# Designing an antibody Fv against an aromatic ring hydroxylase

The target is an aromatic ring hydroxylase, or possibly one domain of it.

Target sequence: MIDLDEVRERLKEVFDPEIGINVVDLGLIYVIEETEQGTVHVEMTMTTPGCPAHDTLSQSVEWAAAHATGVSMVYVDVVWDPPWTPECMSEEARAQLRI

Its site spans helical residues E9, R10, E13, Q59, E62, W63, A66 and H67, loop residues V71 and S72, and strand residues M73 and V74.

Starting Fv: VH: EVKLVESGGGLVKPGGSLKLSCAASGFTFSDYFMSWVRQTPEKRLEWVATISDGGSNTYSLDSVKGRFTFFRDNARNTLYLQMSSLRSEDTAMYFCSRFHGVESLDYWGQGTLVTVSS VL: DVLMTQTPLSLPVGLGDQASISCRSSQSLLQSNGDNYLEWYLQKPGQSPKLLIYKASNRYSGVPDRFSGSGSGTDFTLKISRVEAEDLGVYYCFQSLFLPPTFGGGTKLEIK

Structure prediction before any mutation:
Amino acid sequence: MIDLDEVRERLKEVFDPEIGINVVDLGLIYVIEETEQGTVHVEMTMTTPGCPAHDTLSQSVEWAAAHATGVSMVYVDVVWDPPWTPECMSEEARAQLRI
Amino acid sequence: EVKLVESGGGLVKPGGSLKLSCAASGFTFSDYFMSWVRQTPEKRLEWVATISDGGSNTYSLDSVKGRFTFFRDNARNTLYLQMSSLRSEDTAMYFCSRFHGVESLDYWGQGTLVTVSS
Amino acid sequence: DVLMTQTPLSLPVGLGDQASISCRSSQSLLQSNGDNYLEWYLQKPGQSPKLLIYKASNRYSGVPDRFSGSGSGTDFTLKISRVEAEDLGVYYCFQSLFLPPTFGGGTKLEIK
Repeated sequence: MIDLDEVRERLKEVFDPEIGINVVDLGLIYVIEETEQGTVHVEMTMTTPGCPAHDTLSQSVEWAAAHATGVSMVYVDVVWDPPWTPECMSEEARAQLRI
Repeated sequence: EVKLVESGGGLVKPGGSLKLSCAASGFTFSDYFMSWVRQTPEKRLEWVATISDGGSNTYSLDSVKGRFTFFRDNARNTLYLQMSSLRSEDTAMYFCSRFHGVESLDYWGQGTLVTVSS
Repeated sequence: DVLMTQTPLSLPVGLGDQASISCRSSQSLLQSNGDNYLEWYLQKPGQSPKLLIYKASNRYSGVPDRFSGSGSGTDFTLKISRVEAEDLGVYYCFQSLFLPPTFGGGTKLEIK
């Protein structure tokens, strides 16, 4: 059984290349679940629809999740509903942006 | 005994194509991520690509995206690399390797040589 | 990309001597669980690379105990306590924590 908190911690190593804040603190990660033994599903969004960098960021999320103990397969779905807003950001992320 | 055997290398001109194969035996192939790593004439090692155990996820260098296609046939225990639009900087010994998780390349084949030259 | 810098580029040693090889990464390889995601590989002449050390300090199966890895964060060391002829070749450090995975430039261990 995969430790999903470990998966989330690994995703904190993945940074949005434009904003420079990790995808977890930006609030881009909507779902982390184990769908069958050794398989992790991540549902995530992006700050800007249609940006061509989406494939790179989602692949970095897949790669990071695969490092968690017991993970043999990861798949990431990029979703647009609900749309991301700055309210999704953690307080730490807003502090880093000097708000 | 874990065994990986690459084949399909050769001499091609720039813009040409090659298909590399890696035959695997001695382990449950479908349980492992597999990788291609290349070694340049200067002996520099460069990771090229990794493919997930089911084949649904592929990861590769930006410089080969759109030119190299990675796939596997788990029923035949074989890893493939389809190369197109080859450039001189792709000249290297190409190894397949078993990825234990995505941390360690614990077994490597002997490699197959790809030379891209006019 | 994470840059992996190895020193020295060439290390001549006498048989039975201790050897020490350095690898420095441009980003920390230390994870919150305390593990450092750094590997060492040996490529003997005419052979493919072979895994020696994983997670900075763990010897892979069948690797002699004269090999030891140490370090944390960005600075890592591979030591060979008593060099034997079978240890000659090129040593590479490797990180797979960040995409793309990257190797160091190699350190050639050779006889004086």

Binder residues are marked VH or VL and numbered sequentially along each chain; unmarked residues are the target's. Each candidate is made from the running best and compared with it. All structures and binding effects here are computed predictions, not experimental measurements.

## Candidate 1: VL Y37I and VL L99P

VL Y37 in CDR-L1 rests against H67, and VL L99 in CDR-L3 against Q59 and W63. Is predicted binding diminished in this variant?

Result: Yes, greatly. The complex cannot be modelled reliably, so new contacts are unknown. Proline may distort CDR-L3, but either replacement could be responsible.

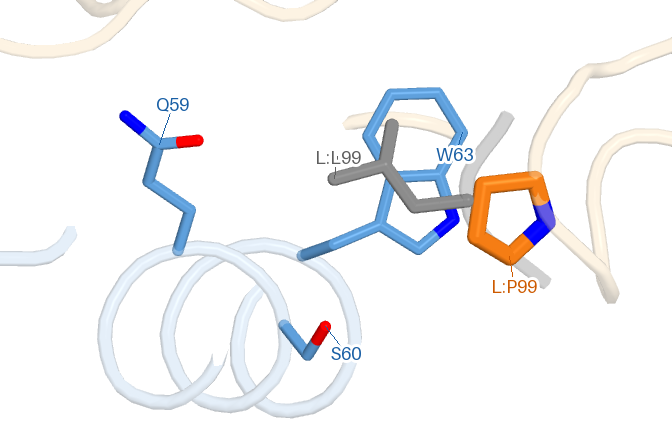
VL L99P beside Q59, S60 and W63, with the old side chain gray, the new one orange and target residues blue. The close-ups each come from a single predicted structure, whose polar contacts are dashed; the text goes by what most predictions agree on, which may be fewer bonds.

## Candidate 2: VL L97Y and VL F98W

In CDR-L3, VL L97 grazes R10, W63 and H67, while VL F98 grazes E13 and W63. What do these replacements do to the predicted strength of the complex?

Result: They weaken it. The binding arrangement is uncertain, so crowding by the larger rings is only a guess.

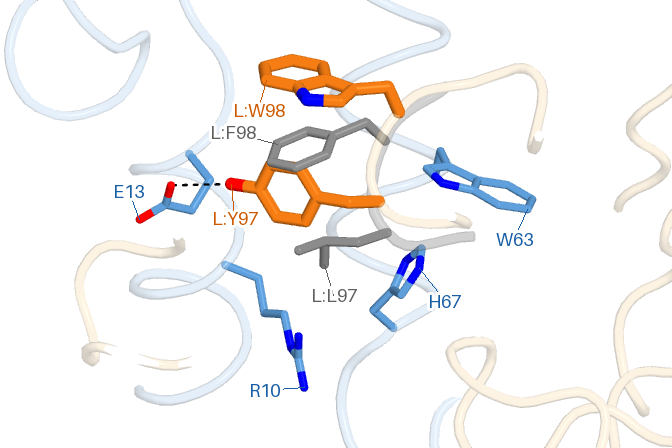
VL L97Y and VL F98W with R10, E13, W63 and H67.

## Candidate 3: VH D53P and VL S96A

VH D53 in CDR-H2 lightly touches S72 and M73. The backbone of VL S96 in CDR-L3 hydrogen-bonds to W63 and H67. Is the predicted effect on affinity enhancing, neutral or detrimental?

Result: Enhancing, and this becomes the running best. VH P53 settles against S72, and VL A96 keeps the backbone bonds, which need no hydroxyl. VL Q31 gains contact with E13, while H67 loses its bond to VH V102 and its contact with VL Y37. Proline may steady CDR-H2, though neither replacement can be credited alone.

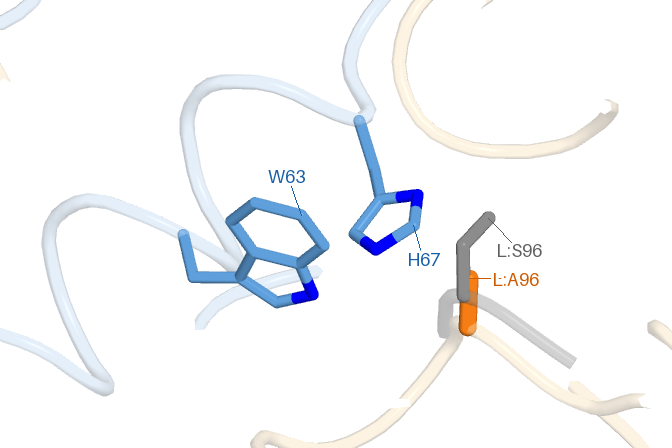
VL S96A with W63 and H67.

## Candidate 4: VH S52N and VH G101F

VH S52 in CDR-H2 brushes S72 and M73, and VH G101 in CDR-H3 makes no lasting target contact. Do these replacements push predicted affinity up or down?

Result: Up, and both are carried forward. VH N52 hydrogen-bonds to the S72 backbone. VH F101 lies against W63, A66 and H67, taking over from VH V102. The longer amide's reach and the ring's broad nonpolar face could both contribute.

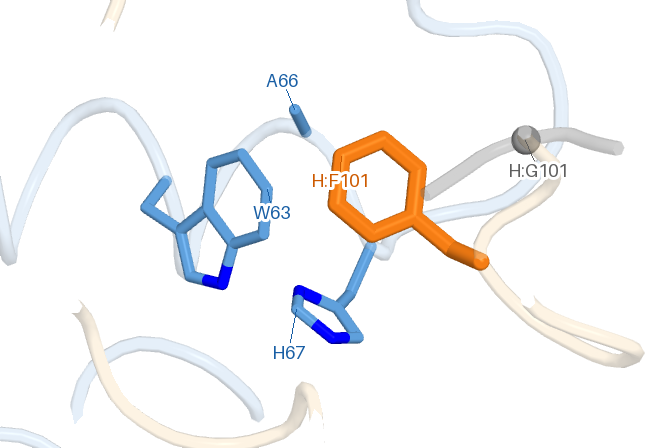
VH G101F with W63, A66 and H67.

## Candidate 5: VH P53D and VL Y37F

VH P53 sits against S72, while VL Y37 now has no stable contact. Does this pair help or hurt predicted binding?

Result: It hurts. VH D53 only skims M73. VL F37 reaches H67 and VH N57 gains a bond to E62, but these gains may not offset losing proline's fit against S72.

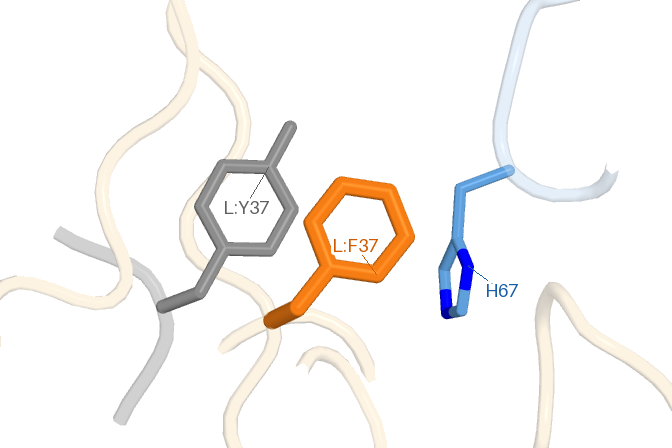
VL Y37F with H67.

## Candidate 6: VH N57L and VL N33T

VH N57 in CDR-H2 hydrogen-bonds to the V74 backbone, and VL N33 in CDR-L1 grazes R10. Is modelled binding diminished?

Result: Yes, sharply. VH L57 merely brushes E62 and V74. VL T33 bonds to R10, but VL S32 stops doing so. Leucine's side chain cannot hydrogen-bond to the target's strand, a plausible part of the loss.

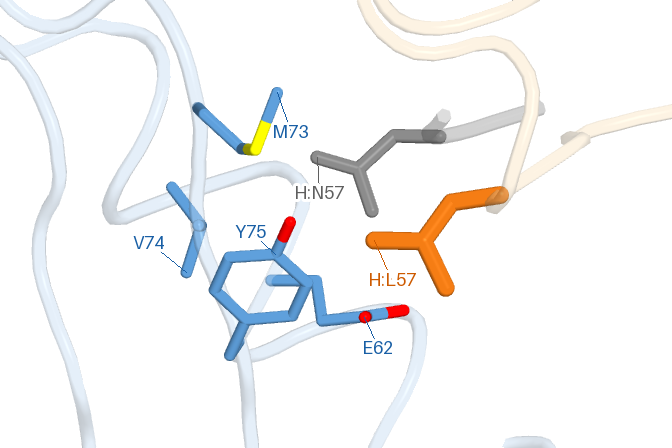
VH N57L with E62, M73, V74 and Y75.

## Candidate 7: VL F98H

VL F98 makes only glancing contact with E13 and W63. What does histidine do to the computed strength of the complex?

Result: It weakens it. VL H98 holds no lasting target contact. So little contact is lost that phenylalanine may matter more for supporting its own loop.

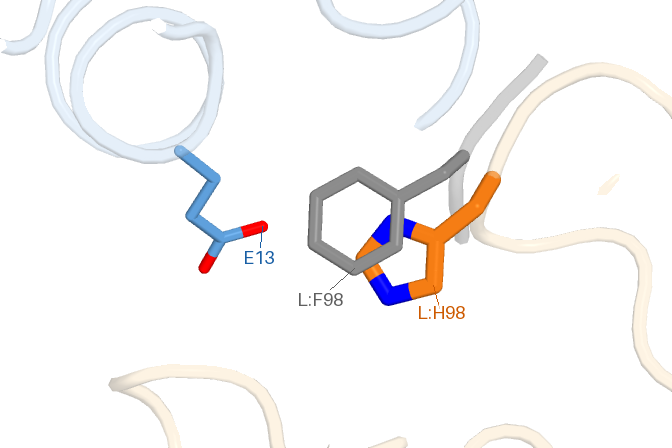
VL F98H with E13.

## Candidate 8: VH T50V and VL A96S

VH T50 in CDR-H2 rests on W63, and the VL A96 backbone bonds to W63 and H67. How would you classify the predicted effect: enhancing, neutral or detrimental?

Result: Strongly detrimental. Both positions keep their contacts, VH F33 gains contact with W63, and VH N57 bonds to E62. The contacts do not explain the drop.

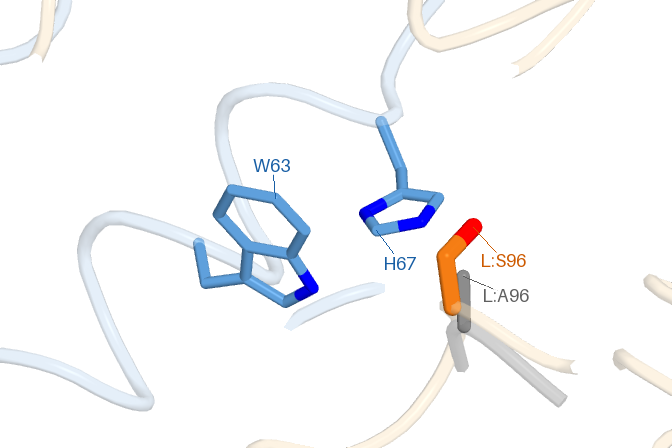
VL A96S with W63 and H67.

## Candidate 9: VH S56G and VL L30P

VH S56 in CDR-H2 skims M73, and VL L30 in CDR-L1 has no regular target contact. Does predicted affinity move up or down?

Result: Far down. VH G56 loses touch, VL P30 grazes R10 and E13, and the VL S32 bond to R10 disappears. Glycine loosens a backbone and proline restricts it, so either loop may change shape.

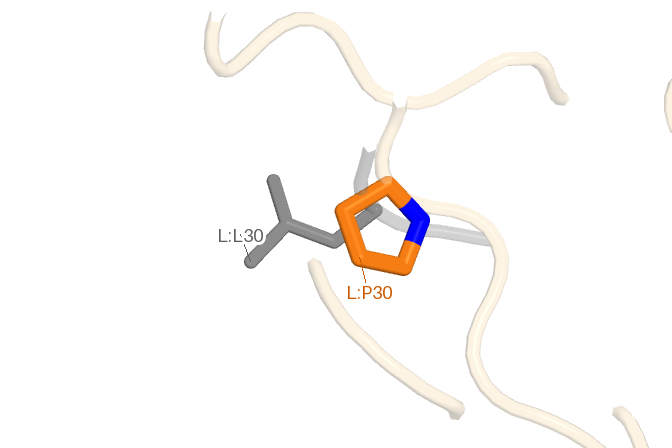
VL L30P, with the old binder laid onto the new pose and no target residue close enough to draw.

## Candidate 10: VH F99E and VL N33Q

VH F99 in CDR-H3 lies against W63, and VL N33 lightly touches R10. Do these replacements help or hurt in the model?

Result: They hurt. VH E99 bonds to H67, VL Q33 meets E9, and VH E103 forms a salt bridge with R10. However, VH F101 leaves W63 and A66, and VH T58 loses its backbone bond to Q59. The new polar contacts probably fail to repay the lost aromatic packing.

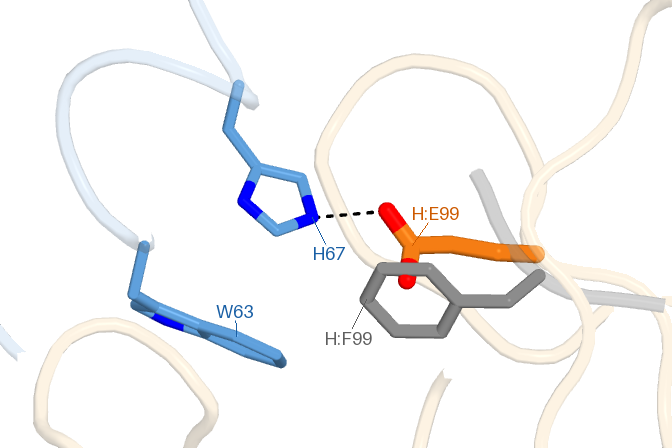
VH F99E with W63 and H67.

## Candidate 11: VH N52S and VH F101I

VH N52 bonds to the S72 backbone, and VH F101 covers W63, A66 and H67. Is binding expected to diminish?

Result: Yes, substantially. VH S52 only grazes S72, and VH I101 shifts to H67 and A68. Despite some new packing elsewhere, bonds from VH T58 to Q59, VL S32 to R10 and VL A96 to H67 vanish. The shorter side chains may let the interface slip.

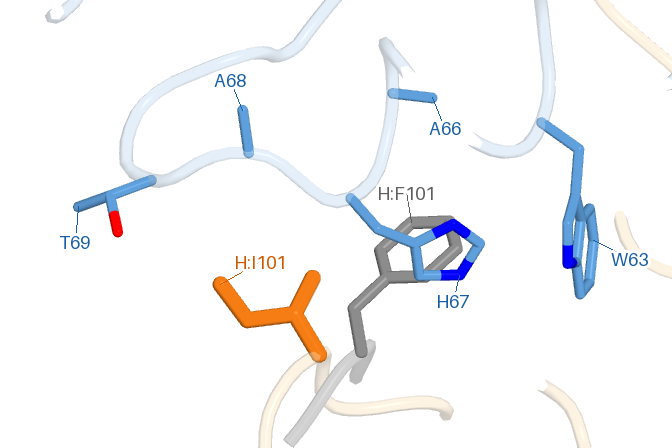
VH F101I with W63, A66, H67, A68 and T69.

## Candidate 12: VH Y59S and VL L99Y

VH Y59 in CDR-H2 bonds to E62 and leans on E62 and W63. VL L99 contacts Q59 and W63. What happens to the predicted strength of the complex?

Result: It falls steeply. VH S59 retains only W63. VL Y99 keeps leucine's contacts and adds a bond to Q59, while VL S32 releases R10. Serine is probably too short to do tyrosine's work at E62, although the bulkier VL residue may share the blame.

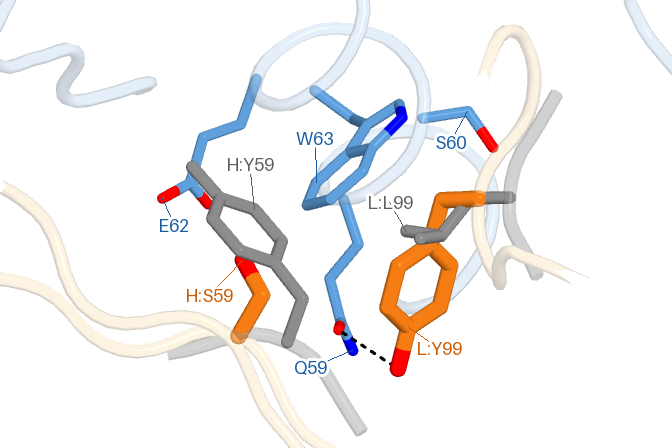
VL L99Y and VH Y59S with Q59, S60, E62 and W63.

## Candidate 13: VH N52T and VH F101Y

VH N52 holds the S72 backbone, while VH F101 spans W63, A66 and H67. Is the computed effect enhancing, neutral or detrimental?

Result: Highly detrimental. VH T52 preserves the S72 bond. VH Y101 keeps H67 but leaves W63 and A66 to hydrogen-bond with T69. VH F99 also leaves W63, and bonds to Q59 and R10 are lost. The added hydroxyl may draw the ring away from its nonpolar seat.

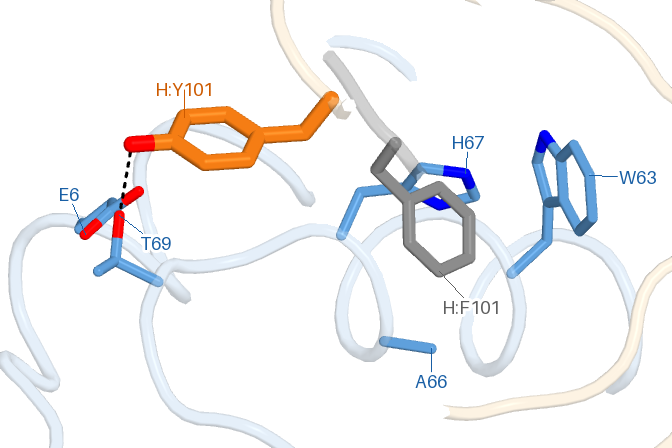
VH F101Y with E6, W63, A66, H67 and T69.

## Candidate 14: VH T58V

VH T58 in CDR-H2 bonds to Q59 through its backbone. Would you expect valine to push affinity up or down?

Result: Neither direction, it seems, in the prediction, so the running best stays. VH V58 keeps the bond, presumably because valine has threonine's shape and the bond needs no side-chain hydroxyl.

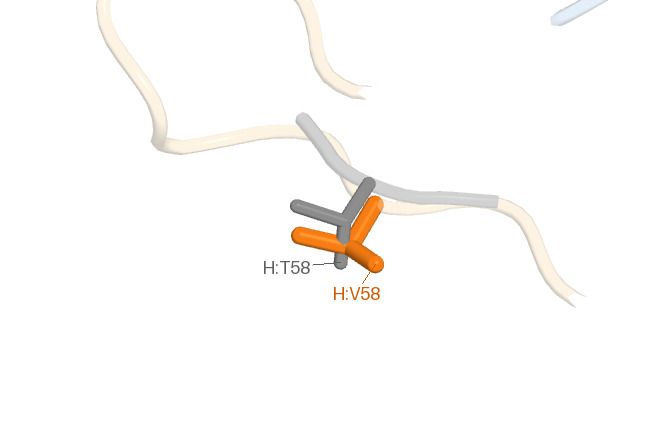
VH T58V, with no target residue close enough to draw.

## Candidate 15: VL Y37L

VL Y37 has no persistent target contact in the running best. Does leucine help or hurt predicted binding?

Result: It helps, giving a new running best. VL L37 just reaches H67, too faint a contact to explain the gain. Leucine may fit better among neighbouring loops, though the earlier isoleucine and phenylalanine candidates, each confounded by another replacement, cannot confirm this.

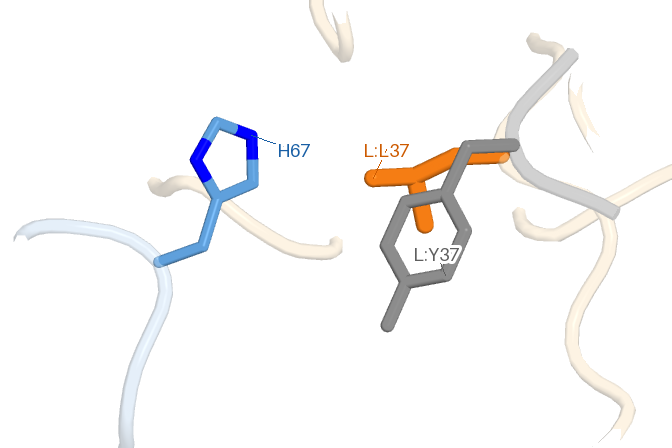
VL Y37L with H67.

## Candidate 16: VH F101P and VL F98H

VH F101 lies across W63, A66 and H67, and VL F98 brushes E13 and W63. Is predicted binding diminished?

Result: Yes, severely. VH P101 keeps only H67, VH F33 moves from S72 to A66, and VL H98 still brushes E13 and W63. Lost ring coverage probably compounds the cost seen for VL F98H alone.

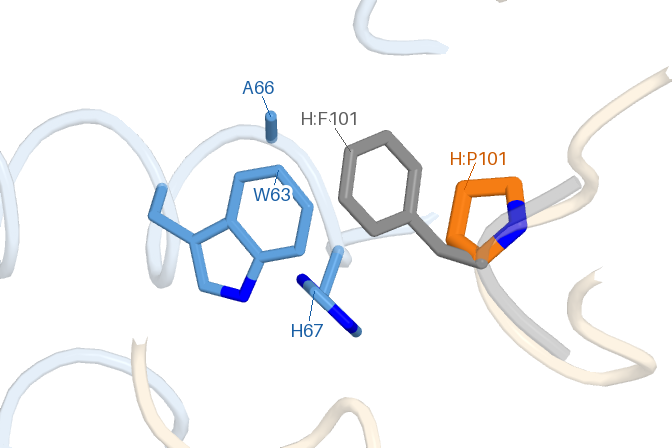
VH F101P with W63, A66 and H67.

## Candidate 17: VH P53S and VH Y59E

VH P53 rests against S72. VH Y59 bonds to E62 and contacts E62 and W63. What do these replacements do to the modelled strength of the complex?

Result: They weaken it greatly. VH S53 bonds to the S72 backbone, but VH N52 loses that bond and VL S32 loses one to E9. VH E59 contacts Q59 and W63 while placing negative charge near E62, probably trading a hydrogen bond for repulsion.

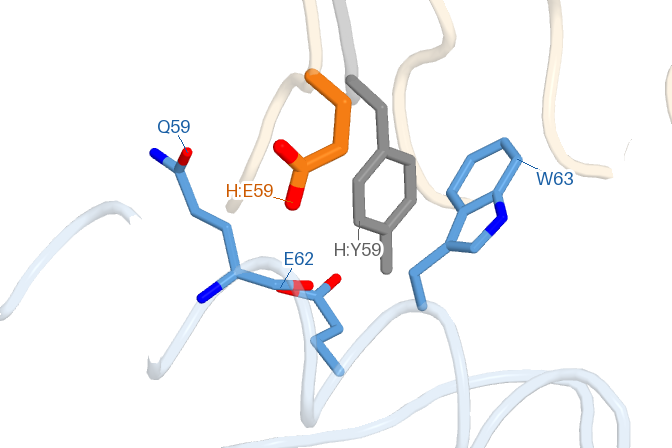
VH Y59E with Q59, E62 and W63.

## Candidate 18: VH F101I

VH F101 sits against W63, A66 and H67. Is isoleucine's predicted effect enhancing, neutral or detrimental?

Result: Detrimental. VH I101 contacts only H67, although VH F33 picks up A66. This lone replacement suggests that hydrophobicity is not enough: isoleucine, like tyrosine and proline here, fails to keep W63 and A66.

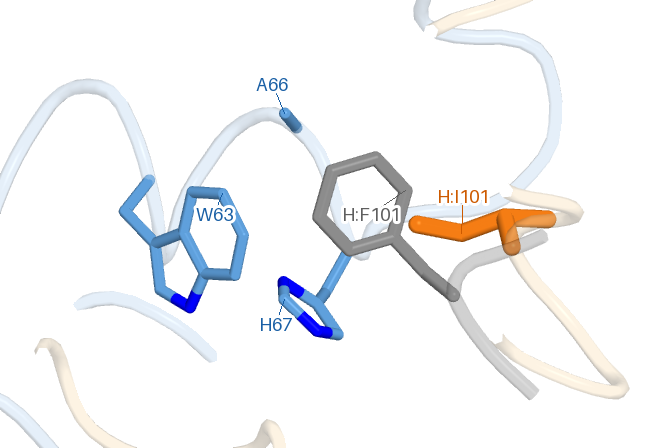
VH F101I with W63, A66 and H67.

## The overall best design

Candidate 15 is the overall best, carrying VH S52N, VH D53P, VH G101F, VL Y37L and VL S96A. It is predicted to bind far better than the starting Fv, and its interface is modelled with confidence.

Final Fv: VH: EVKLVESGGGLVKPGGSLKLSCAASGFTFSDYFMSWVRQTPEKRLEWVATINPGGSNTYSLDSVKGRFTFFRDNARNTLYLQMSSLRSEDTAMYFCSRFHFVESLDYWGQGTLVTVSS VL: DVLMTQTPLSLPVGLGDQASISCRSSQSLLQSNGDNLLEWYLQKPGQSPKLLIYKASNRYSGVPDRFSGSGSGTDFTLKISRVEAEDLGVYYCFQALFLPPTFGGGTKLEIK

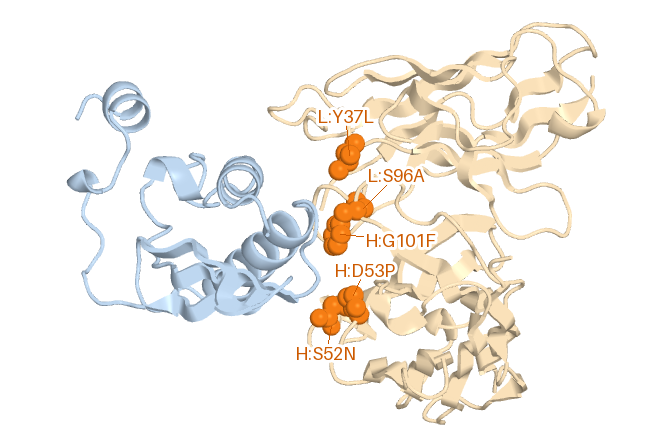
The whole final complex, target pale blue and binder pale orange, with side chains that differ from the start as orange spheres.

## What this target wants from a binder

The predictions favor a largely nonpolar cover around W63, supplied by VH T50, VH Y59, VH F99, VH F101, VL L99 and VL P101. Phenylalanine at VH 101 extends it over A66 and H67. Beside it, small VL A96 bonds to W63 and H67 through its backbone.

Around this core, they favor neutral hydrogen-bonding side chains: VH Y59 for E62, VH N52 and VH N57 for the S72 and V74 backbones, and VL S32 for E9 and R10. VH F33 and VH P53 supply packing at S72. Single replacements also support leucine over tyrosine at VL 37 and phenylalanine over histidine at VL 98, while VH 58 tolerates valine.

The predictions disfavor replacing VH F101 with isoleucine. Less certainly, since the evidence comes from paired replacements, they disfavor negative charge near E62, new prolines at VL 30 or VL 99, and giving up packing on W63 to gain a polar contact.